Side-chain swaps in a minibinder against Streptomyces RegA

The target was RegA from Streptomyces: MRHNDRGKDRVRIRGGRLRELRIQRGLHTQRQLAEALGCARSSVTTWEASKSVPRPAMLFRIAALLDASPDDLIDASRVKLKTLRTACGLRQSDMAEALGVAPSTYCDVERQRQAIPDRWFPILAKILSQPESAVRELLSSA

The starting binder was: SEEERERERRQRAADPQIWPLLVRAIRAPNPEEKREIYREALKIAAENGDEIAKELLKLFDKYQ

Predicted structure:
């Protein structure tokens, strides 16, 4: 049985919302938006199809151009430990090594078969370069 | 050019630091906290050569 933490635990662009906002601002074609942003039309196509996510600076440019906020464009409600690890470009083995645990132990926690041990949070904070309290908030349920 | 490739590598290398901040900001209920986290994300991008982020920071600071 597939657990809900796989393909849905990444940051995702709200492609349909992007399209709606583009049209509301009078940019009736994807080409018009691409020209306004200074990017390839294919980038807009893949964002609106929810097949890719803009890089952070481009996300901010899109939001500013459309008089919106990143909140309108990004679904972060399903961010989990796996999401943060992959965003940092780390393998599961890197995490296990940094935490001082067996790879299988890390894997079980990442798959939510076990709770995140409290002692991990200081180490996770170091790995993510974020305050421990922020990491705790990020990894609580959305 | 080689200078452009290096700038792009620096920008991409910073993305892993920026994404956790963006997720935190999106989920923050307090508008002031949200704004400060967004500013920090833009600052990191700008420090790593992102010209879009540099321009956005100027606007961000002007209208605070």
């Amino acid at each position: 049985m597939r657990h809900n933490d796989r393909g849905k635990d990444r940051v995702r662009i709200r492609g349909g919302r992007l399209r709606e906002l583009r049209i509301q601002r009078g940019l009736h074609t994807q080409r018009q938006l691409a020209e306004a942003l200074g990017c390839a039309r294919s980038s807009v196509t893949t964002w609106e199809a929810s097949k890719s996510v803009p890089r952070p600076a481009m996300l901010f440019r899109i939001a500013a151009l459309l008089d919106a906020s990143p909140d309108d464009l990004i679904d972060a409600s399903r961010v989990k430990l796996k999401t943060l690890r992959t965003a940092c470009g780390l393998r599961q083995s890197d995490m296990a090594e940094a935490l001082g645990v067996a790879p299988s132990t890390y894997c079980d926690v990442e798959r939510q078969r076990q709770a995140i041990p409290d002692r991990w949070f200081p180490i996770l904070a170091k790995i993510l370069s974020q305050p421990e309290s922020a990491v705790r908030e990020l990894l609580s349920s959305a | 050019s080689e200078e452009e490739r290096e700038r792009e590598r620096r920008q991409r290398a910073a993305d892993p630091q920026i994404w956790p901040l963006l997720v935190r900001a999106i989920r923050a209920p307090n508008p002031e906290e949200k704004r400060e986290i967004y500013r920090e994300a833009l600052k990191i991008a700008a420090e790593n050569g992102d010209e879009i982020a540099k321009e956005l920071l100027k606007l961000f600071d002007k209208y605070q």

All structures and binding effects described here were predicted by computation, and none was measured in an experiment.

The first candidate, Glu8Arg + Ala28Val + Arg35Lys + Leu42Ile, left predicted affinity about the same and was not kept. Only binder position 42, in helix 2, touched the target steadily, and isoleucine lay against RegA Phe60 as leucine had.

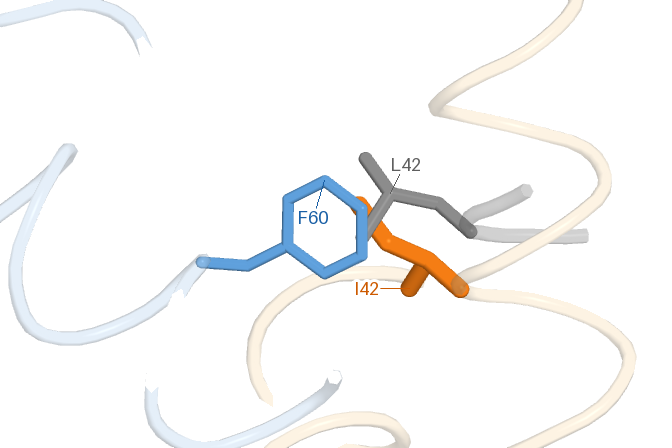
Leu42Ile beside RegA Phe60, with the old side chain in gray, the new one in orange and the target in blue. Dashes in these pictures mark polar contacts in a single prediction; the discussion ignores those that don't recur across predictions.

Pro16Ile was predicted to boost binding greatly and became the best design so far. Both residues rested against RegA Cys88, so the gain involved no new partner. Isoleucine may cover that spot more fully, and replacing proline, which lacks a backbone amide hydrogen, may also steady helix 1.

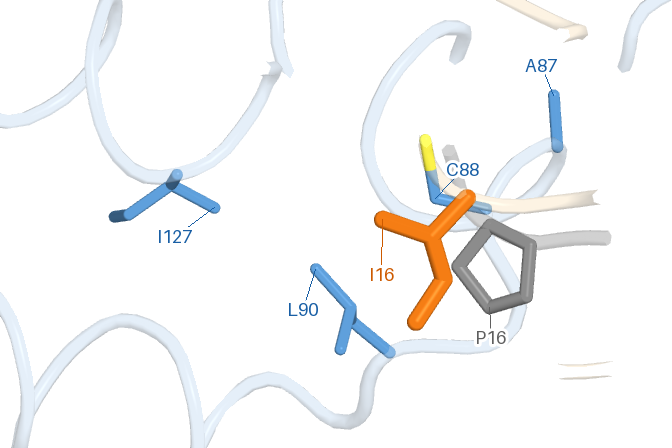
Pro16Ile among RegA Ala87, Cys88, Leu90 and Ile127.

Gln11Met + Gln17Asn + Leu21Phe + Asp50Ser made a far poorer predicted binder. Binder Leu21 had leaned on RegA Gln130, while the other three residues only grazed the target. The candidate could not be placed reliably on RegA, and no single swap could be blamed.

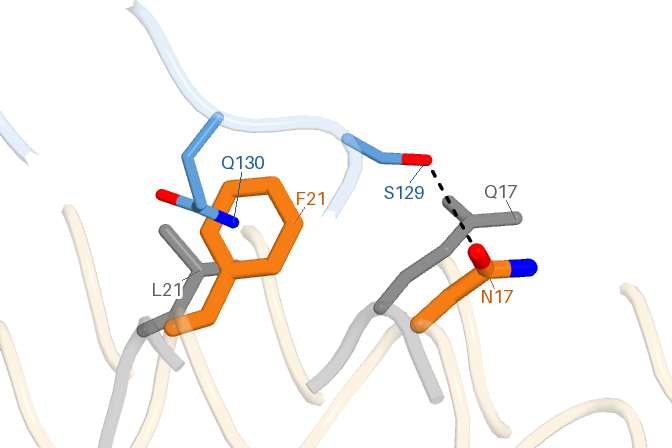
Leu21Phe and Gln17Asn near RegA Ser129 and Gln130.

With Lys62Ala, predicted binding was essentially unchanged, and the lysine stayed. Neither side chain at this helix 3 position made a lasting contact with the target.

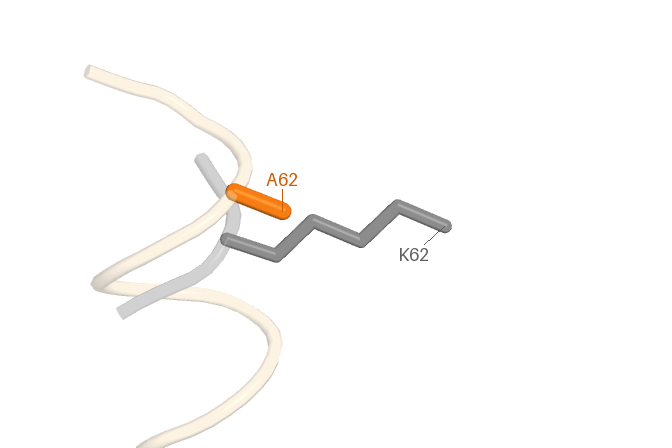
Lys62Ala, with no target residue near enough to be drawn.

Tyr38Ser made little difference to predicted affinity and was set aside. The helix 2 tyrosine had lain against RegA Phe60 and Pro70 and hydrogen-bonded to Asp71, whereas serine reached only Phe60. The binder shifted, bringing its Asp15 and Ile18 onto RegA Ala57, which may have offset the loss.

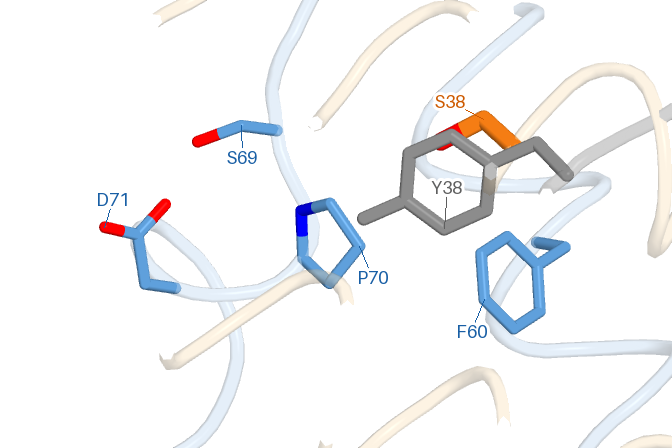
Tyr38Ser with RegA Phe60, Ser69, Pro70 and Asp71.

Gln17Glu + Ile18Ala + Trp19Ala + Tyr38His was neither a better nor a poorer predicted binder and was not adopted. Removing the binder's tryptophan ring gave up RegA Val11 and Val53. In a shifted pose, however, binder Ala18 reached RegA Ala57 and Phe60, and His38 hydrogen-bonded to the target backbone at Phe60 and Ala64. Gains and losses may have cancelled.

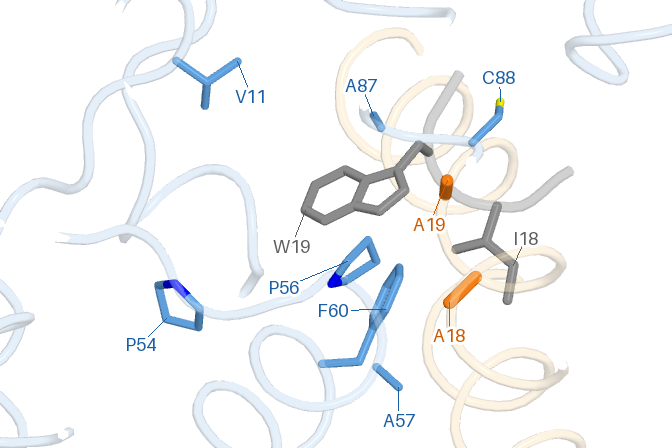
Trp19Ala and Ile18Ala near RegA Val11, Pro56, Ala57, Phe60 and Ala87.

Predicted binding also held level with Tyr38Arg, so the tyrosine remained. Arginine traded the contacts with RegA Pro70 and Asp71 for packing on Ala63 and Ala64, a salt bridge to Asp67 and a hydrogen bond to the Ala68 backbone, while keeping Phe60. Together with the serine result, this suggested that position 38 tolerated quite different side chains.

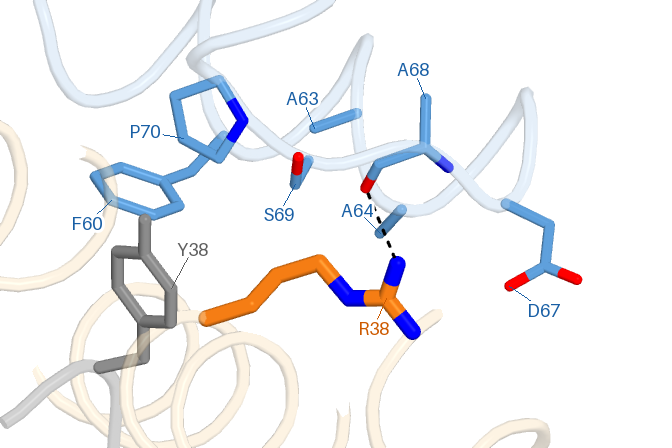
Tyr38Arg with RegA Phe60, Ala63, Ala64, Asp67 and Ala68.

Asp15Thr + Val23Thr + Ile26Leu + Asp50Glu was predicted to weaken binding severely, and no dependable complex emerged. Binder Asp15 had formed a salt bridge with RegA Arg55, and Val23 had nestled among the target's Val79, Leu84 and Leu138. Threonine would remove the charge from the first site and put a hydroxyl into the nonpolar second, and either could have contributed.

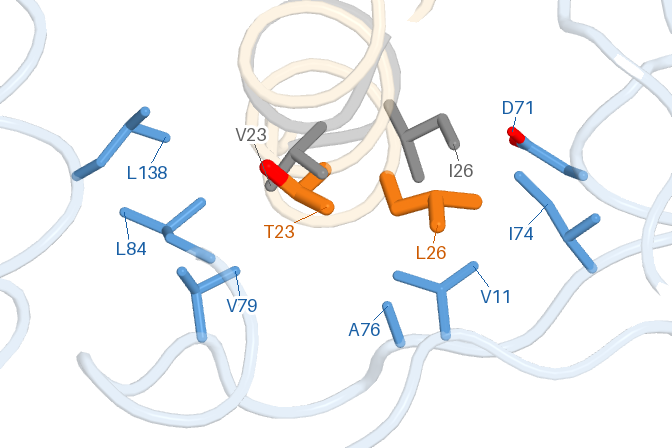
Val23Thr and Ile26Leu near RegA Ile74, Ala76, Val79, Leu84 and Leu138.

Predicted affinity was much lower with Leu21Glu. Leucine had packed against RegA Gln130, but glutamate merely brushed Ser129 and Gln130. Nearby in helix 1, binder Pro20 lost RegA Leu128 and Gln130, and binder Arg24 lost Leu138. A charged group that prefers water probably loosened this edge of the interface.

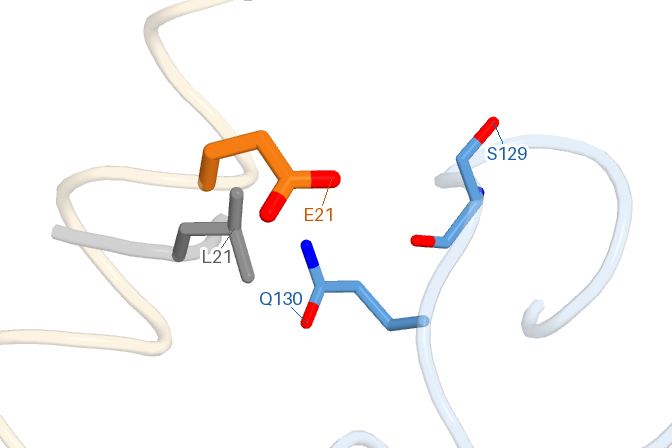
Leu21Glu beside RegA Ser129 and Gln130.

Leu42Tyr gave a poorer predicted binder. Tyrosine still met RegA Phe60, and the contacts offered no clear explanation. Since isoleucine had been tolerated here in the first candidate, the larger, more polar ring may have fitted less well than an aliphatic side chain.

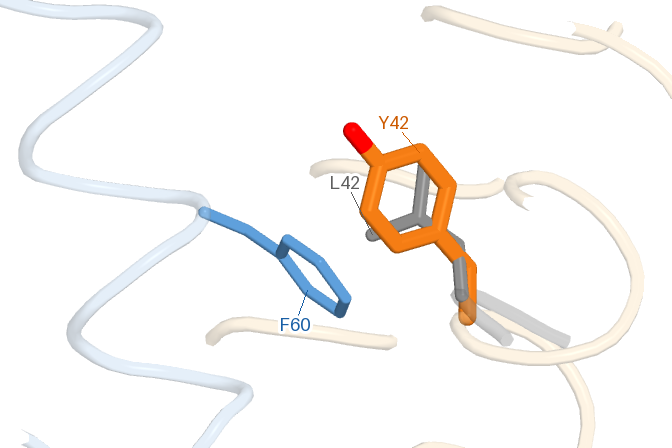
Leu42Tyr beside RegA Phe60.

Asp15Trp + Arg24Ile + Ile26Leu + Arg27Val was predicted to diminish binding sharply, leaving the binder's placement uncertain. The swaps removed the acidic partner of RegA Arg55 along with two helix 1 arginines. Both had lain along RegA Leu138, with Arg24 hydrogen-bonding to the target's Gln130 and Arg27 to the Leu138 backbone. Isoleucine and valine side chains cannot make such bonds, although the individual effects were not separable.

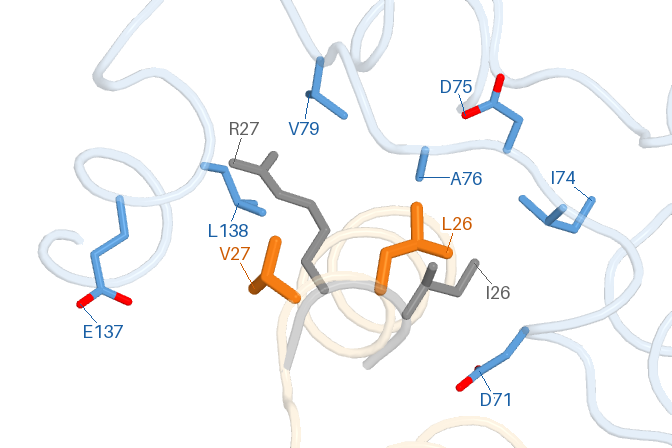
Arg27Val and Ile26Leu laid onto the earlier design's pose, near RegA Ile74, Ala76, Val79, Glu137 and Leu138.

For Ile18Ser + Leu21Gln + Arg24Ile + Leu56Thr, predicted affinity was far lower and no trustworthy pose was found. Binder Ile18, Leu21 and Leu56 had covered RegA Pro56, Gln130 and Phe60, respectively. Making all three polar, while also losing the hydrogen bond from binder Arg24, plausibly stripped too much from the interface at once.

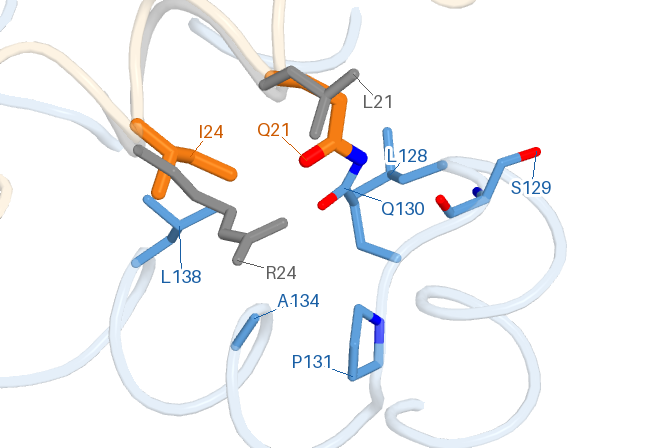
Arg24Ile and Leu21Gln laid onto the earlier design's pose, near RegA Gln130, Ala134 and Leu138.

Ala25Leu + Ala28Ser + Pro29Gly + Tyr38His was predicted to strengthen binding and, with Ile16 retained, became the best design so far. Binder Ala25 had made no steady contact, whereas leucine extended from helix 1 to RegA Phe60, Pro70 and Asp71. His38 gave up the hydrogen bond to RegA Asp71 for one to the Phe60 backbone and added packing on Ala63 and Ala64. The two loop swaps made no lasting contact.

The pose also shifted, setting binder Asp15 against the RegA Ala57 backbone and binder Ile18 against Ala57 and Phe60. Fuller burial of the target's Phe60 ring was a plausible source of the gain, but none of the four swaps was tested alone.

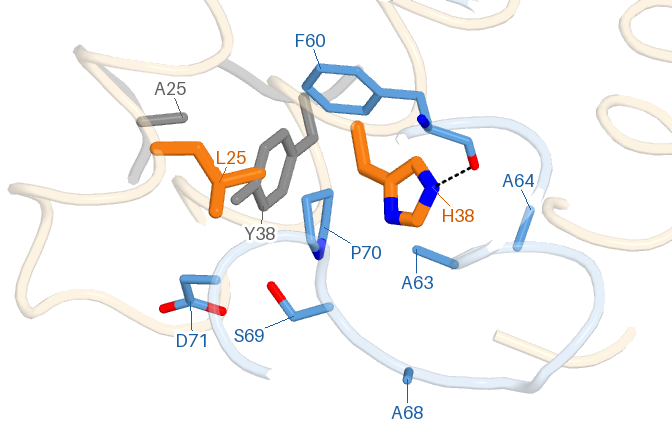
Tyr38His and Ala25Leu with RegA Phe60, Ala63, Ala64, Pro70 and Asp71.

Pro20Ala + Arg24Lys + His38Leu + Ile52Asp produced a much poorer predicted binder. Leucine at binder position 38 could not supply the hydrogen bond to the target backbone and touched only RegA Phe60. In helix 3, Asp52 lost the hold that isoleucine had on RegA Leu37 and Arg61. The binder moved, and its Asp15 and Ile18 came away from RegA Ala57, so the damage may have had several sources.

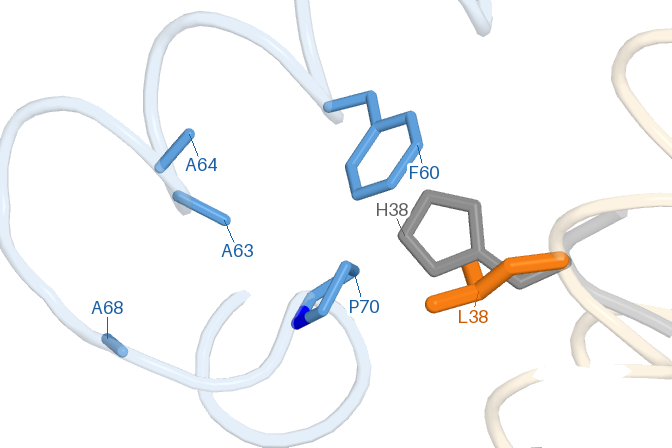
His38Leu near RegA Phe60, Ala63, Ala64 and Pro70.

Leu22Lys alone was predicted to weaken binding greatly. From helix 1, lysine touched the same RegA residues as leucine had, namely Leu59, Phe60 and Ile74. All are hydrophobic, so the likely cost was burying a positive charge with no salt bridge to compensate.

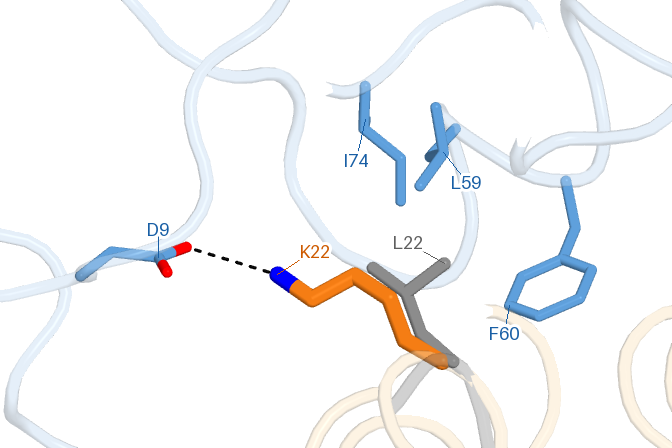
Leu22Lys, with the old binder laid onto the new pose, among RegA Asp9, Leu59, Phe60 and Ile74.

Predicted affinity fell steeply with Asp15Thr + Leu22Gly + Ile26Leu + Arg27Pro, and the complex could not be modelled with confidence. The swaps removed the side chains that formed salt bridges with RegA Arg55 and Glu137, as well as the leucine that filled the patch at Leu59 and Phe60. Glycine and proline may also have destabilized helix 1.

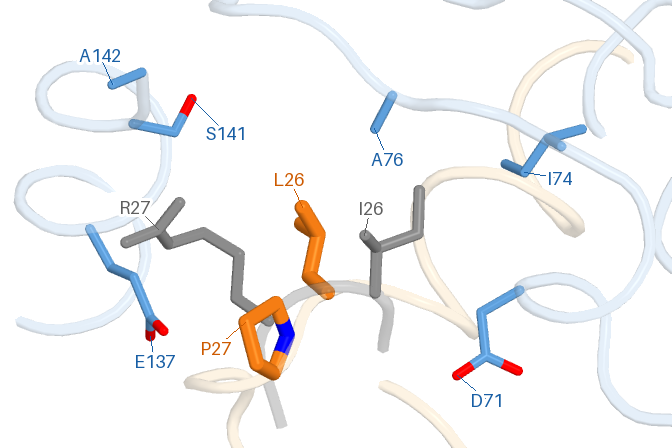
Ile26Leu and Arg27Pro laid onto the earlier design's pose, near RegA Asp71, Ile74, Ala76 and Glu137.

Asp15Trp by itself was a far poorer predicted binder. Tryptophan lay against RegA Arg55 and Pro56, but made neither the salt bridge to Arg55 nor the hydrogen bond to the Ala57 backbone. Added bulk apparently could not replace these polar interactions, a reading consistent with the large predicted losses in every candidate lacking Asp15.

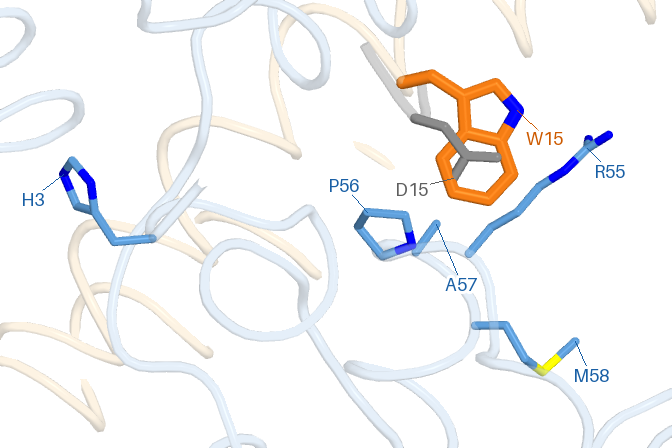
Asp15Trp beside RegA Arg55, Pro56 and Ala57.

Trp19Met + Ile26Leu + Asn48Tyr + Ile52Tyr had higher predicted affinity and was carried forward. Binder Tyr52 kept the contacts with RegA Leu37 and Arg61 and extended to Ala36 and Gly38. Met19 held RegA Pro56 and picked up Ala87, giving up Val11, Val79 and Thr83. Leu26 stayed on the target's Asp71 and Ile74, and Tyr48 had no steady partner.

The broader reach of Tyr52 may have helped, although its effect was not isolated. Ile26Leu had appeared in three candidates with large predicted losses, and its presence here suggested that the accompanying swaps were the likelier causes of those.

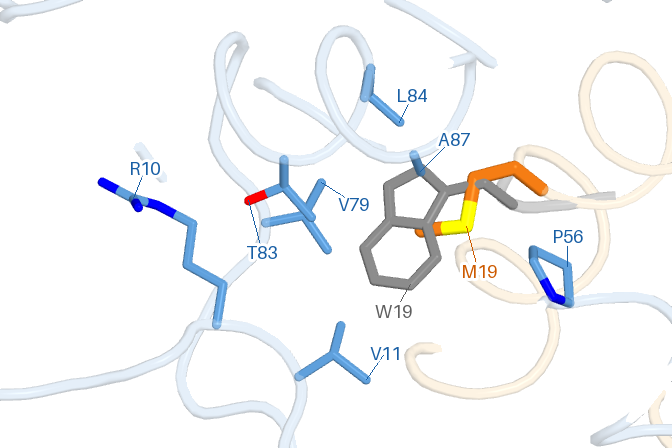
Trp19Met with RegA Val11, Pro56, Val79, Thr83 and Ala87.

This last candidate was the best overall, a far better predicted binder than the starting design, with a confidently modelled interface. It carried Pro16Ile + Trp19Met + Ala25Leu + Ile26Leu + Ala28Ser + Pro29Gly + Tyr38His + Asn48Tyr + Ile52Tyr.

Its sequence was: SEEERERERRQRAADIQIMPLLVRLLRSGNPEEKREIHREALKIAAEYGDEYAKELLKLFDKYQ

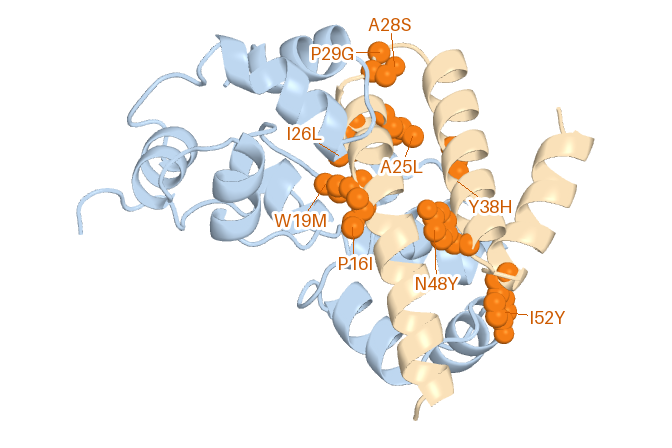
The whole final complex, with RegA in pale blue, the binder in pale orange and the side chains that differ from the start as orange spheres.

Overall, the predictions favored a binder that surrounded RegA Phe60 with nonpolar side chains, supplied by Ile18, Leu22 and Leu25 in helix 1 and by Ile37, Ala41 and Leu42 in helix 2. Beside that core, they favored aspartate at binder position 15 to pair with RegA Arg55, and isoleucine over proline at position 16, against RegA Cys88. Histidine at position 38, bonded to the target backbone, and tyrosine at position 52, spread over RegA Ala36 to Gly38, were favored only as parts of combined swaps, and position 38 also accepted tyrosine, serine or arginine.

The changes the predictions disfavored most clearly were replacing binder Asp15, putting a charge in place of Leu22 or Leu21, and enlarging Leu42 to tyrosine. Leu21 appeared worth keeping even though it had no steady contact in the final complex. Combined swaps also argued against making several packing residues polar together or placing glycine and proline in the contact face of helix 1.